# Substitutions in a minibinder against a DUF2384 domain-containing protein

The target is a DUF2384 domain-containing protein.

Target sequence: MKPDLANQTSEDRRLVTDVVYQASRALGLTNQELADVLGLSRRSVERMKGGRFQLDPAKKEWELALYIIRLFRSLDAICAGDEEVVRQWMRNPNDDLADAPKARIRSIEGLISTLQYVDSSRAVA

Starting binder sequence: MLEELRREAREAEDSEGLLRVARKVAEETGLISPEYLREQERRIEDRPEDIKIIYLLRLLDRYVR

A model of the two together, with the target as the first chain:
């Protein structure tokens, strides 16, 4: 018996939406900052927590959420799970990125560049 | 022992790496039953890799935090 695709899609939407919201808390992003990164209104982000808004896999917000989740994973690995160090890294200006990471990730180019930077630092370790 | 498993989960680069950590958790700690883990593997077998990774991270976070 094949799985019901509508059920899988709904489950995936809840999972990714919930996880990106949790990742944003760990990264020290406000709801407005997460909204800016995802290209959403703050109201939509506020509704994520209660399950009344879910990311749409057919839109840019989905890919952006996956990048944010990957960024957190990579940074968490470098910071050895230390939440304070993760948050400090996100807010402190970084010469290699030419801005604080939380400001840099507001553009798609900046989000990808920040992710690549963190991933390259992880590999050198 | 749990700290090393948490580190391995943070360092895993793909879903197969996370599955290996989950199996170690089941075998070494008993916090996840092997039967439950096998059922979870079936649920995600055909999902995109990013979804598998996110699912497994959430599962491990629930039990290994």
């Amino acid at each position: 018996m094949k799985p019901d695709l509508a059920n899988q899609t709904s489950e995936d939407r809840r999972l990714v939406t919930d996880v990106v919201y949790q990742a944003s808390r760990a990264l020290g992003l406000t709801n407005q900052e997460l909204a800016d990164v995802l290209g959403l209104s703050r109201r939509s982000v506020e509704r994520m927590k209660g399950g009344r808004f879910q990311l749409d896999p057919a839109k840019k917000e989905w890919e952006l959420a996956l990048y944010i989740i990957r960024l957190f994973r990579s940074l968490d690995a470098i910071c050895a799970g230390d939440e304070e160090v993760v948050r400090q890294w996100m807010r402190n200006p970084n010469d290699d990125l030419a801005d604080a990471p939380k400001a840099r990730i507001r553009s798609i180019e900046g989000l990808i560049s920040t992710l690549q930077y963190v991933d390259s630092s992880r590999a050198v370790a | 022992m749990l700290e090393e498993l948490r580190r391995e989960a943070r360092e895993a680069e793909d879903s197969e790496g996370l599955l290996r950590v989950a199996r170690k958790v089941a075998e070494e700690t008993g916090l996840i039953s092997p039967e439950y883990l096998r059922e979870q593997e079936r649920r995600i077998e055909d999902r995109p890799e990013d979804i598998k990774i996110i699912y497994l991270l959430r599962l491990l976070d629930r039990y290994v935090r």

All structures and effects on binding here are computed by a model, not measured.

## Round 1: Y36E+L59F

Y36E+L59F is predicted to be beneficial and becomes the reference. Neither binder position, in helices 3 and 4 respectively, makes steady target contact before or after. Elsewhere, binder R47 and Y55 settle against target D12, Y55 adding a hydrogen bond, while binder I51 leaves it. The benefit may be indirect, and neither substitution can be credited alone.

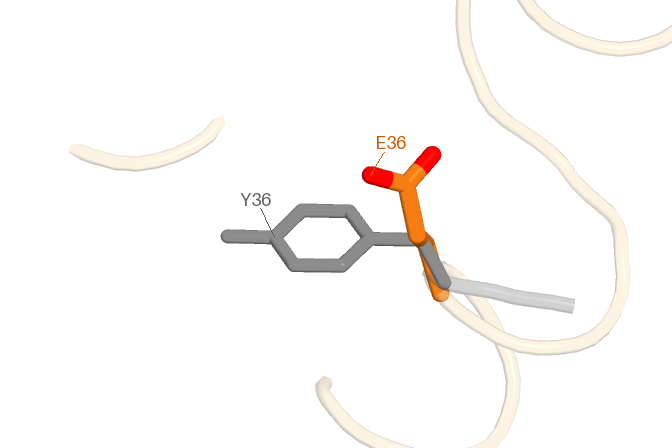
Y36E, with the old side chain gray and the new one orange; target residues, blue in close-ups, are too distant to appear. Only one of the repeated predictions is pictured each time, with dashes for its possible hydrogen bonds; a bond that most other predictions lack is treated as absent in the text.

## Round 2: R47K+Y55L

Computed binding goes down with R47K+Y55L, so the reference stays. The binder's loop residue R47 forms salt bridges with target E11 and D12, whereas lysine pairs only with D12. In helix 4, leucine keeps Y55's contact with target L15 but loses those with both acids. Binder D50 also loses its salt bridge to target R70. Either substitution could be responsible.

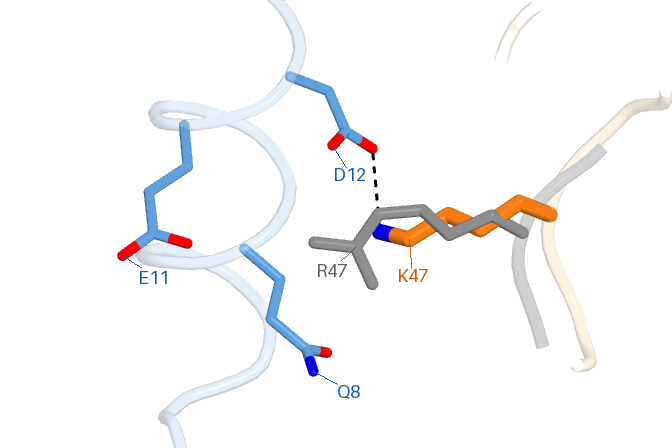
R47K beside target Q8, E11 and D12.

## Round 3: D50E

D50E is predicted to be neutral and is not kept. Both acids at this helix 4 position form a salt bridge with target R70, so the extra methylene seems to add little.

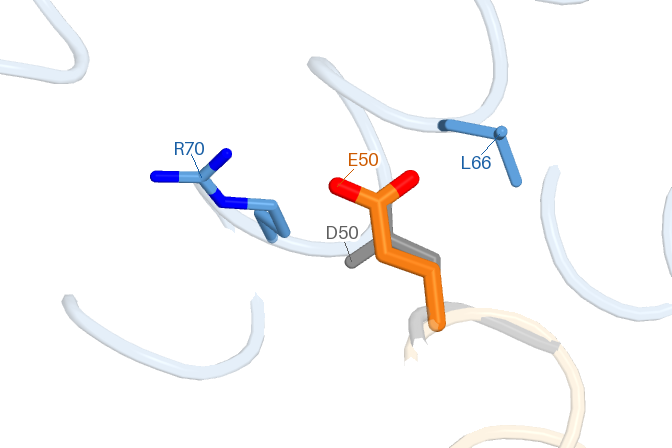
D50E with target L66 and R70.

## Round 4: L57A

L57A is superior by the score and is carried forward. The binder's leucine, in helix 4, rests against target R73, which alanine only grazes. The salt bridge from binder D50 to target R70 disappears too. Lost contacts do not explain a gain, though a smaller side chain may leave R73 more room.

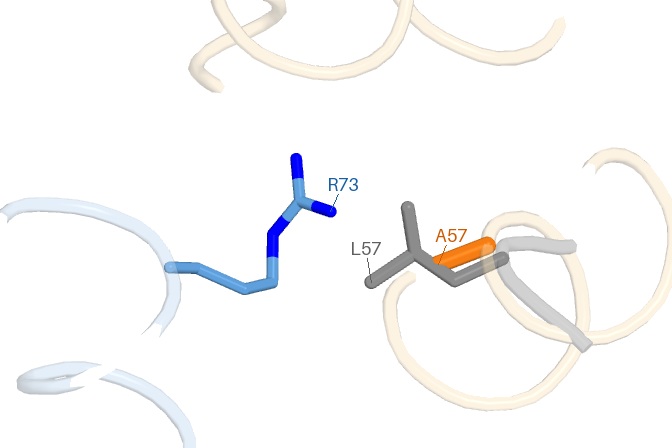
L57A next to target R73.

## Round 5: E13Y+I54L

E13Y+I54L is predicted to be deleterious and is dropped. Tyrosine in the binder's loop lies against target R122, which glutamate hardly reaches. In helix 4, leucine retains I54's contacts with target L15, V19 and I69 and adds V16, while binder Y55 stops packing against target D12. The hydrophobic patch may prefer isoleucine's branching, but the tyrosine could equally be the problem.

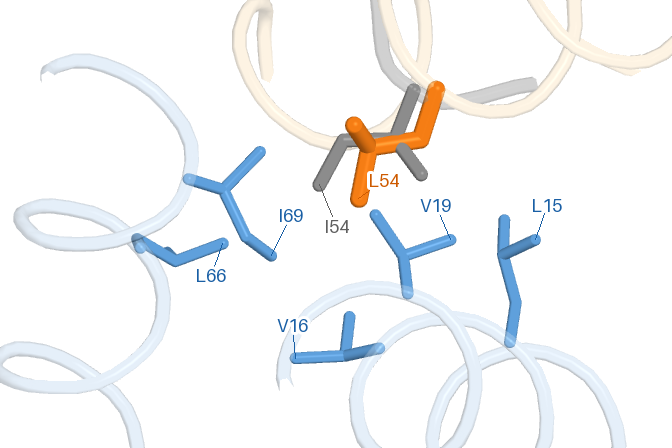
I54L among target L15, V16, V19, L66 and I69.

## Round 6: R43H+I51H

With R43H+I51H, computed binding falls and the reference holds. Histidine at binder position 43, in helix 3, loses the salt bridge to target E11. At 51, in helix 4, contact with target W62 gives way to a hydrogen bond with target D12, and binder Y55 loses its own hold on that acid. The new bond may simply displace an existing one.

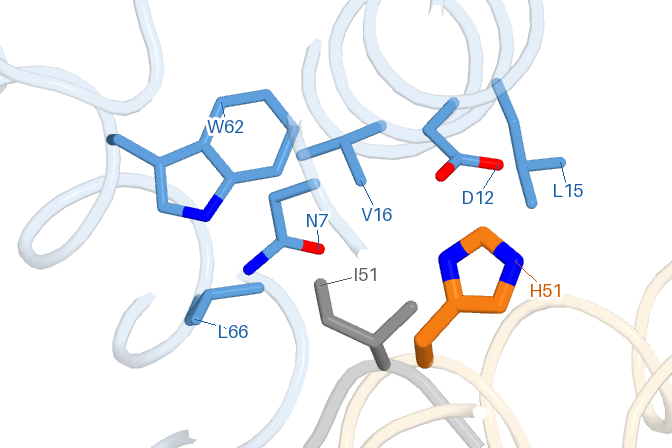
I51H with nearby target residues including D12, L15 and W62.

## Round 7: R10K+L18H

R10K+L18H is inferior by the score and is set aside. Binder R10, in helix 1, lies across target D76, A80 and G81. Lysine gains a salt bridge to D76 but gives up A80. Binder H18, in helix 2, adds a hydrogen bond to target R73, and binder E13 moves against target R122. Arginine's broad surface may be worth more than these additions, although the pair does not isolate it.

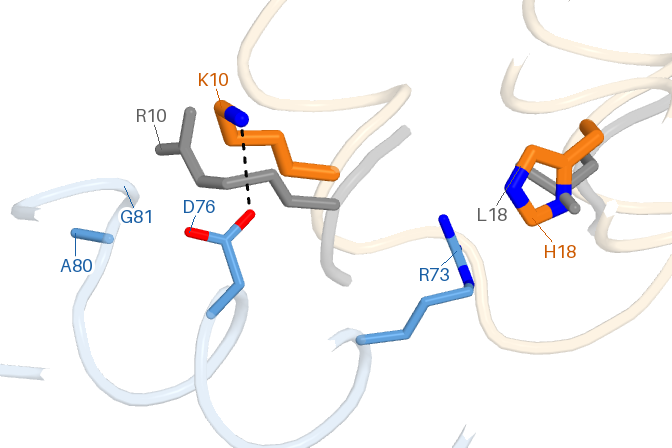
R10K+L18H with target R73, D76, A80 and G81.

## Round 8: D50H

Computed binding is essentially unchanged by D50H, and the binder keeps aspartate. In the current reference, D50 leans on target L66 without a salt bridge, and histidine does the same. Negative charge appears dispensable here.

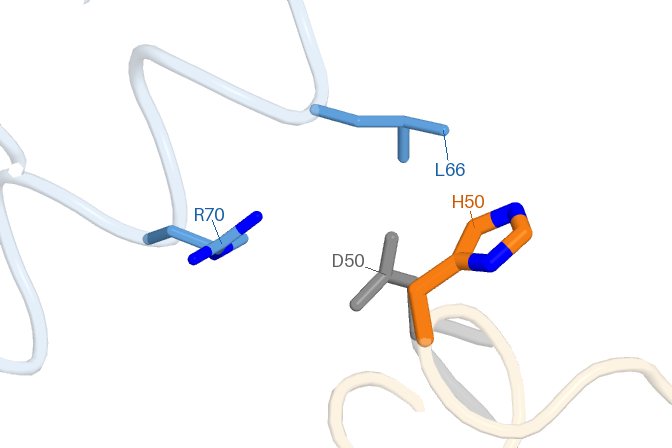
D50H near target L66 and R70.

## Round 9: A9D+Y55K

A9D+Y55K is predicted to be strongly deleterious and is discarded. Binder position 9, in helix 1, loses its backbone hydrogen bond to target R73. Lysine at 55 forms a salt bridge with target D12 and still meets L15, but loses the ring's contact with target E11. The binder shifts, and its R47 no longer packs against D12. Disturbing two parts of the interface together may explain the size of the loss.

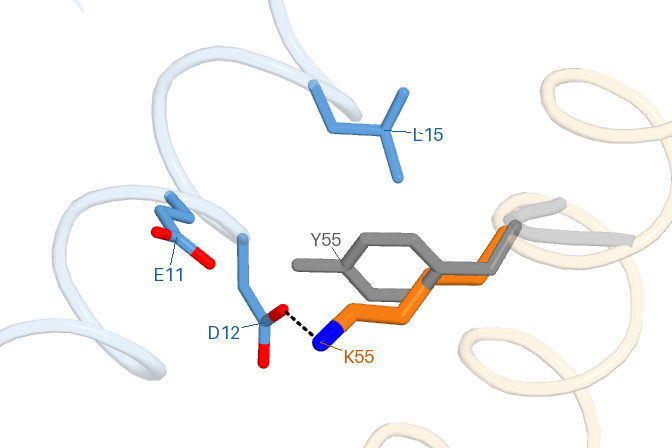
Y55K beside target E11, D12 and L15.

## Round 10: R47T

Computed binding goes down sharply with R47T, leaving the reference in place. The binder's arginine lies against target Q8 and D12 and pairs with the charges of target E11 and D12. Threonine is short and uncharged, so it probably cannot replace these interactions. The variant cannot be placed reliably on the target, so its contacts are unknown.

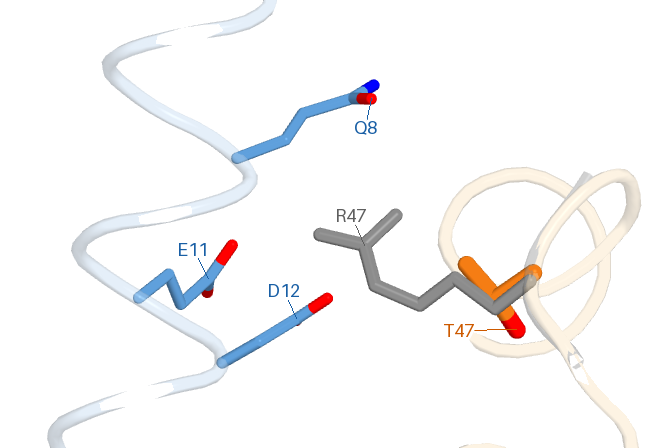
R47T overlaid on the reference pose, with target Q8, E11 and D12.

## Round 11: R10M+R58F

By the score, R10M+R58F is far inferior, and it is not retained. Methionine at binder position 10 keeps target D76 and A80, trades G81 for A77, and gains a backbone hydrogen bond to R122. In helix 4, phenylalanine keeps R58's contact with target L15 and adds V19, but forfeits the salt bridge to D18. Hydrophobic contact apparently fails to replace at least one of these arginines.

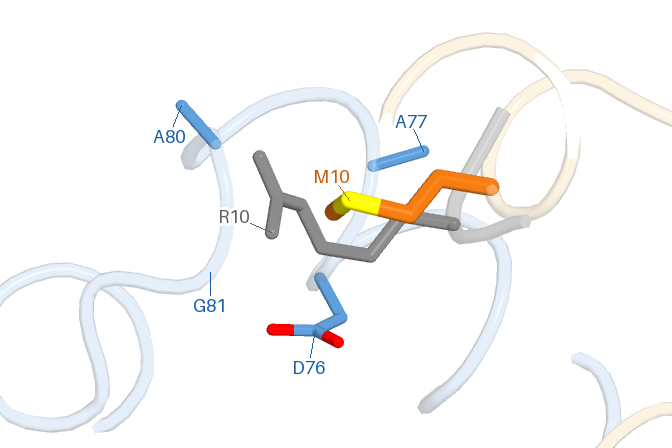
R10M against target D76, A77, A80 and G81.

## Round 12: D50E+R58N

The prediction for D50E+R58N is neutral, so the reference stands. Binder N58 still touches target L15 but has no salt bridge to D18, while binder E50 exchanges contact with target L66 for a salt bridge to R70. One bridge may offset the other, or a polar residue may be enough at 58.

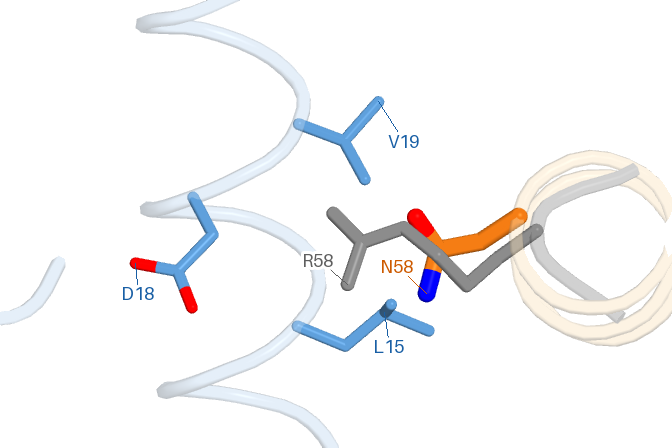
R58N with target L15, D18 and V19.

## Round 13: E11D+R58K

E11D+R58K leaves computed binding about level and is not adopted. Binder residue 11, in helix 1, hydrogen bonds to target R122 through its backbone, which aspartate preserves. Lysine at 58 maintains both the contact with target L15 and the salt bridge to D18, consistent with a conservative exchange.

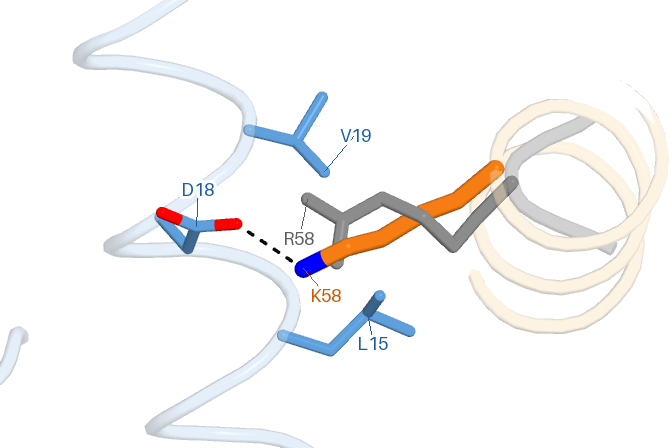
R58K alongside target L15, D18 and V19.

## Round 14: E13R+R47M

E13R+R47M is predicted to be neutral, and the reference is unchanged. Binder M47 loses both salt bridges and only brushes target D12, from which binder Y55 also withdraws. Meanwhile, binder R13 lies along target R122 and hydrogen bonds to its backbone. That gain may balance the losses, or methionine may be better tolerated than threonine in this loop.

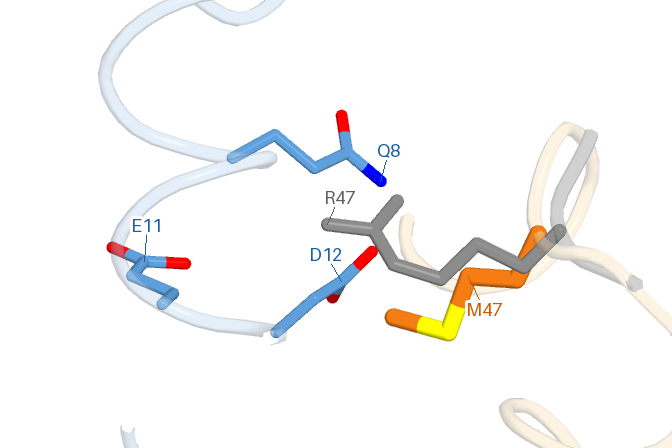
R47M near target Q8, E11 and D12.

## Round 15: R10Y+E11A

A large drop in computed binding follows R10Y+E11A, which is rejected. Tyrosine at binder position 10 keeps target G81 but loses D76 and A80. Binder residue 11 loses its backbone hydrogen bond to target R122, although binder residues 10 and 12 each gain one. This again suggests that arginine fits position 10 best, but E11A may share the blame.

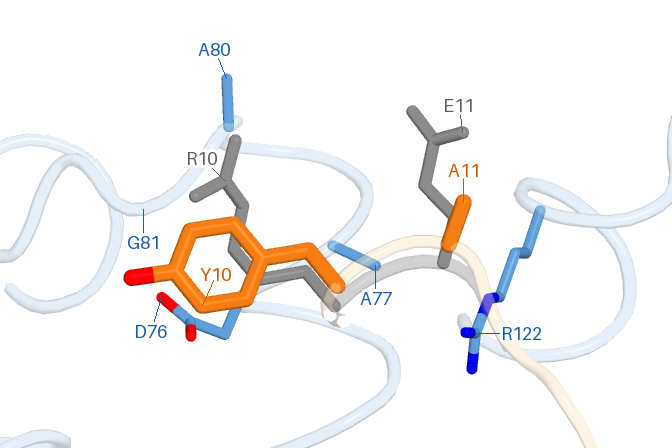
R10Y+E11A with target D76, A77, A80, G81 and R122.

## Round 16: R58L

R58L is predicted to be deleterious, so the binder keeps arginine. Leucine contacts target L15 and V19 but cannot pair with D18. Taken with the lysine, asparagine and phenylalanine variants, this single substitution suggests that a polar or positive group suits the neighborhood of that acid better than a hydrophobic one.

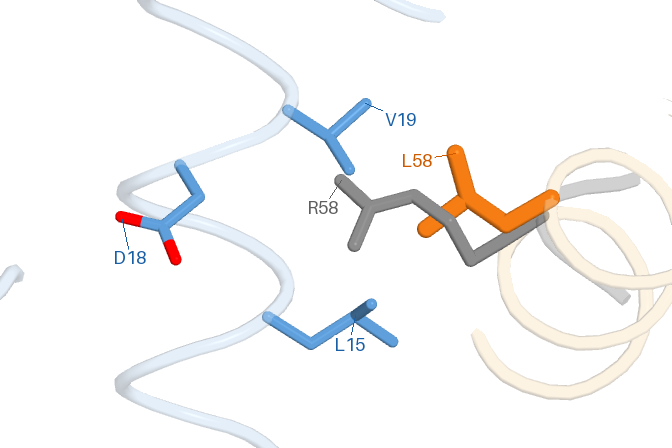
R58L beside target L15, D18 and V19.

## Round 17: L5Y+E13R

Computed binding goes up with L5Y+E13R, which becomes the reference. Binder position 5, in helix 1, has no lasting target contact with either side chain. Where E13 scarcely meets target R122, R13 again rests against it and hydrogen bonds to its backbone, despite their like charges. This makes E13R the likelier contributor, though an indirect effect of L5Y is not excluded.

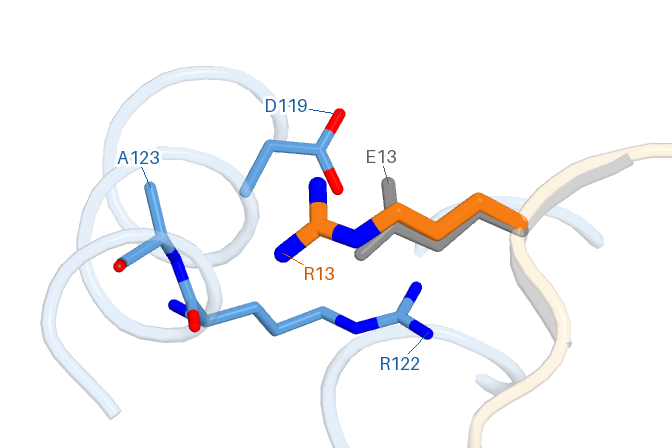
E13R with target D119, R122 and A123.

## Round 18: Y63N

Y63N is about equal by the score and is not carried forward. Neither side chain, near the end of the binder's helix 4, engages the target consistently, which fits the lack of effect.

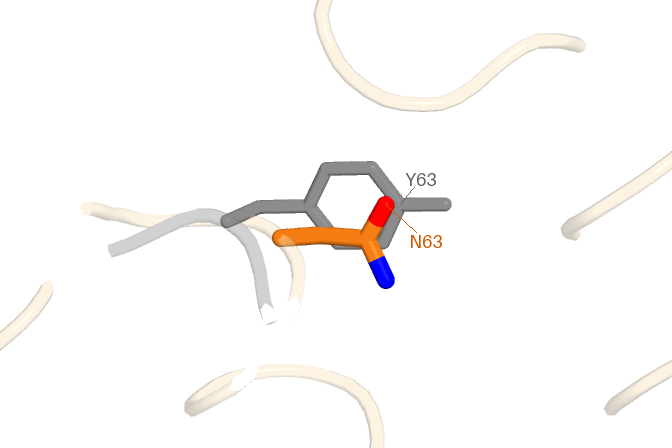
Y63N, with no target residue near enough to show.

## Round 19: R43Q+R47P

R43Q+R47P lowers computed binding, and the reference remains. Glutamine at binder position 43 turns the salt bridge with target E11 into a hydrogen bond, and proline at 47 makes no stable target contact. Lost charge pairing is a plausible cause, and proline may also constrain the loop.

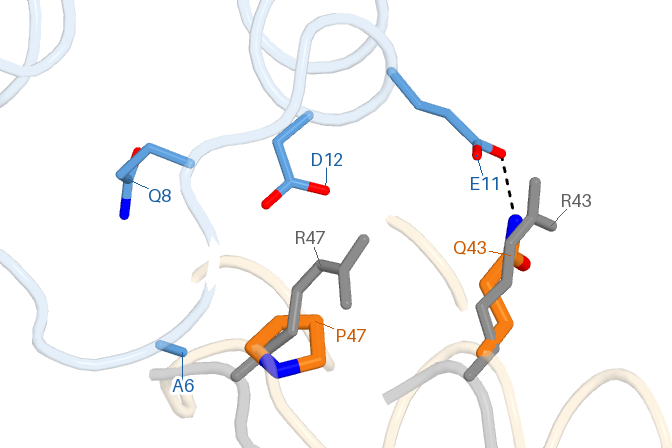
R43Q+R47P with target A6, Q8, E11 and D12.

## The design with L5Y+E13R+Y36E+L57A+L59F

The best design overall combines the substitutions from rounds 1, 4 and 17. Its predicted binding is far better than that of the starting binder, and its interface is modelled with confidence.

Final binder sequence: MLEEYRREAREARDSEGLLRVARKVAEETGLISPEELREQERRIEDRPEDIKIIYLARFLDRYVR

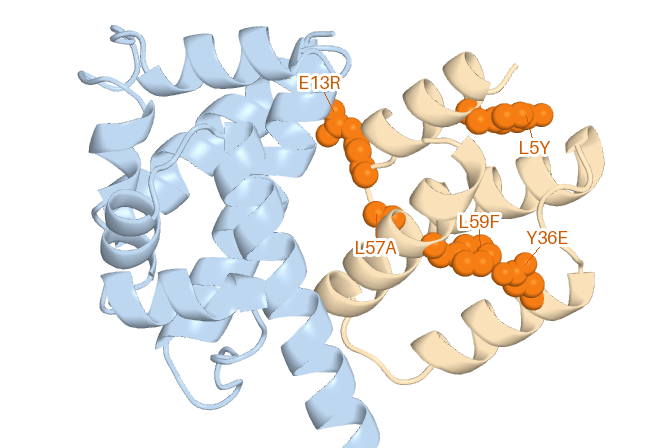
The final complex, with the target pale blue, the binder pale orange and side chains that differ from the start as orange spheres.

## What this target wants from a binder

Facing target E11 and D12, the predictions favor binder R43 and R47 for charge pairing, and Y55 for its ring and hydrogen bond. Only R47 is tested alone, and its loss is tolerated only as methionine alongside E13R. Binder I54 covers the hydrophobic patch of target L15, V19 and I69. Beside target D18, binder position 58 does well with arginine or lysine, and accepts asparagine together with D50E.

Across the rest of the site, the predictions favor binder R10 over target D76, A80 and G81, and a small alanine at 57 near target R73. Binder R13 against target R122 probably helps, while the backbone of binder residues 9, 11 and 12 holds those target arginines. Binder positions 50 and 63 tolerate the substitutions tried.

The predictions argue against threonine at binder position 47 and hydrophobic residues at 58. With less certainty, because the evidence comes from paired substitutions, they also disfavor proline at 47 and replacing binder A9, R10, R43, I51, I54 or Y55, even when the replacement makes a new contact.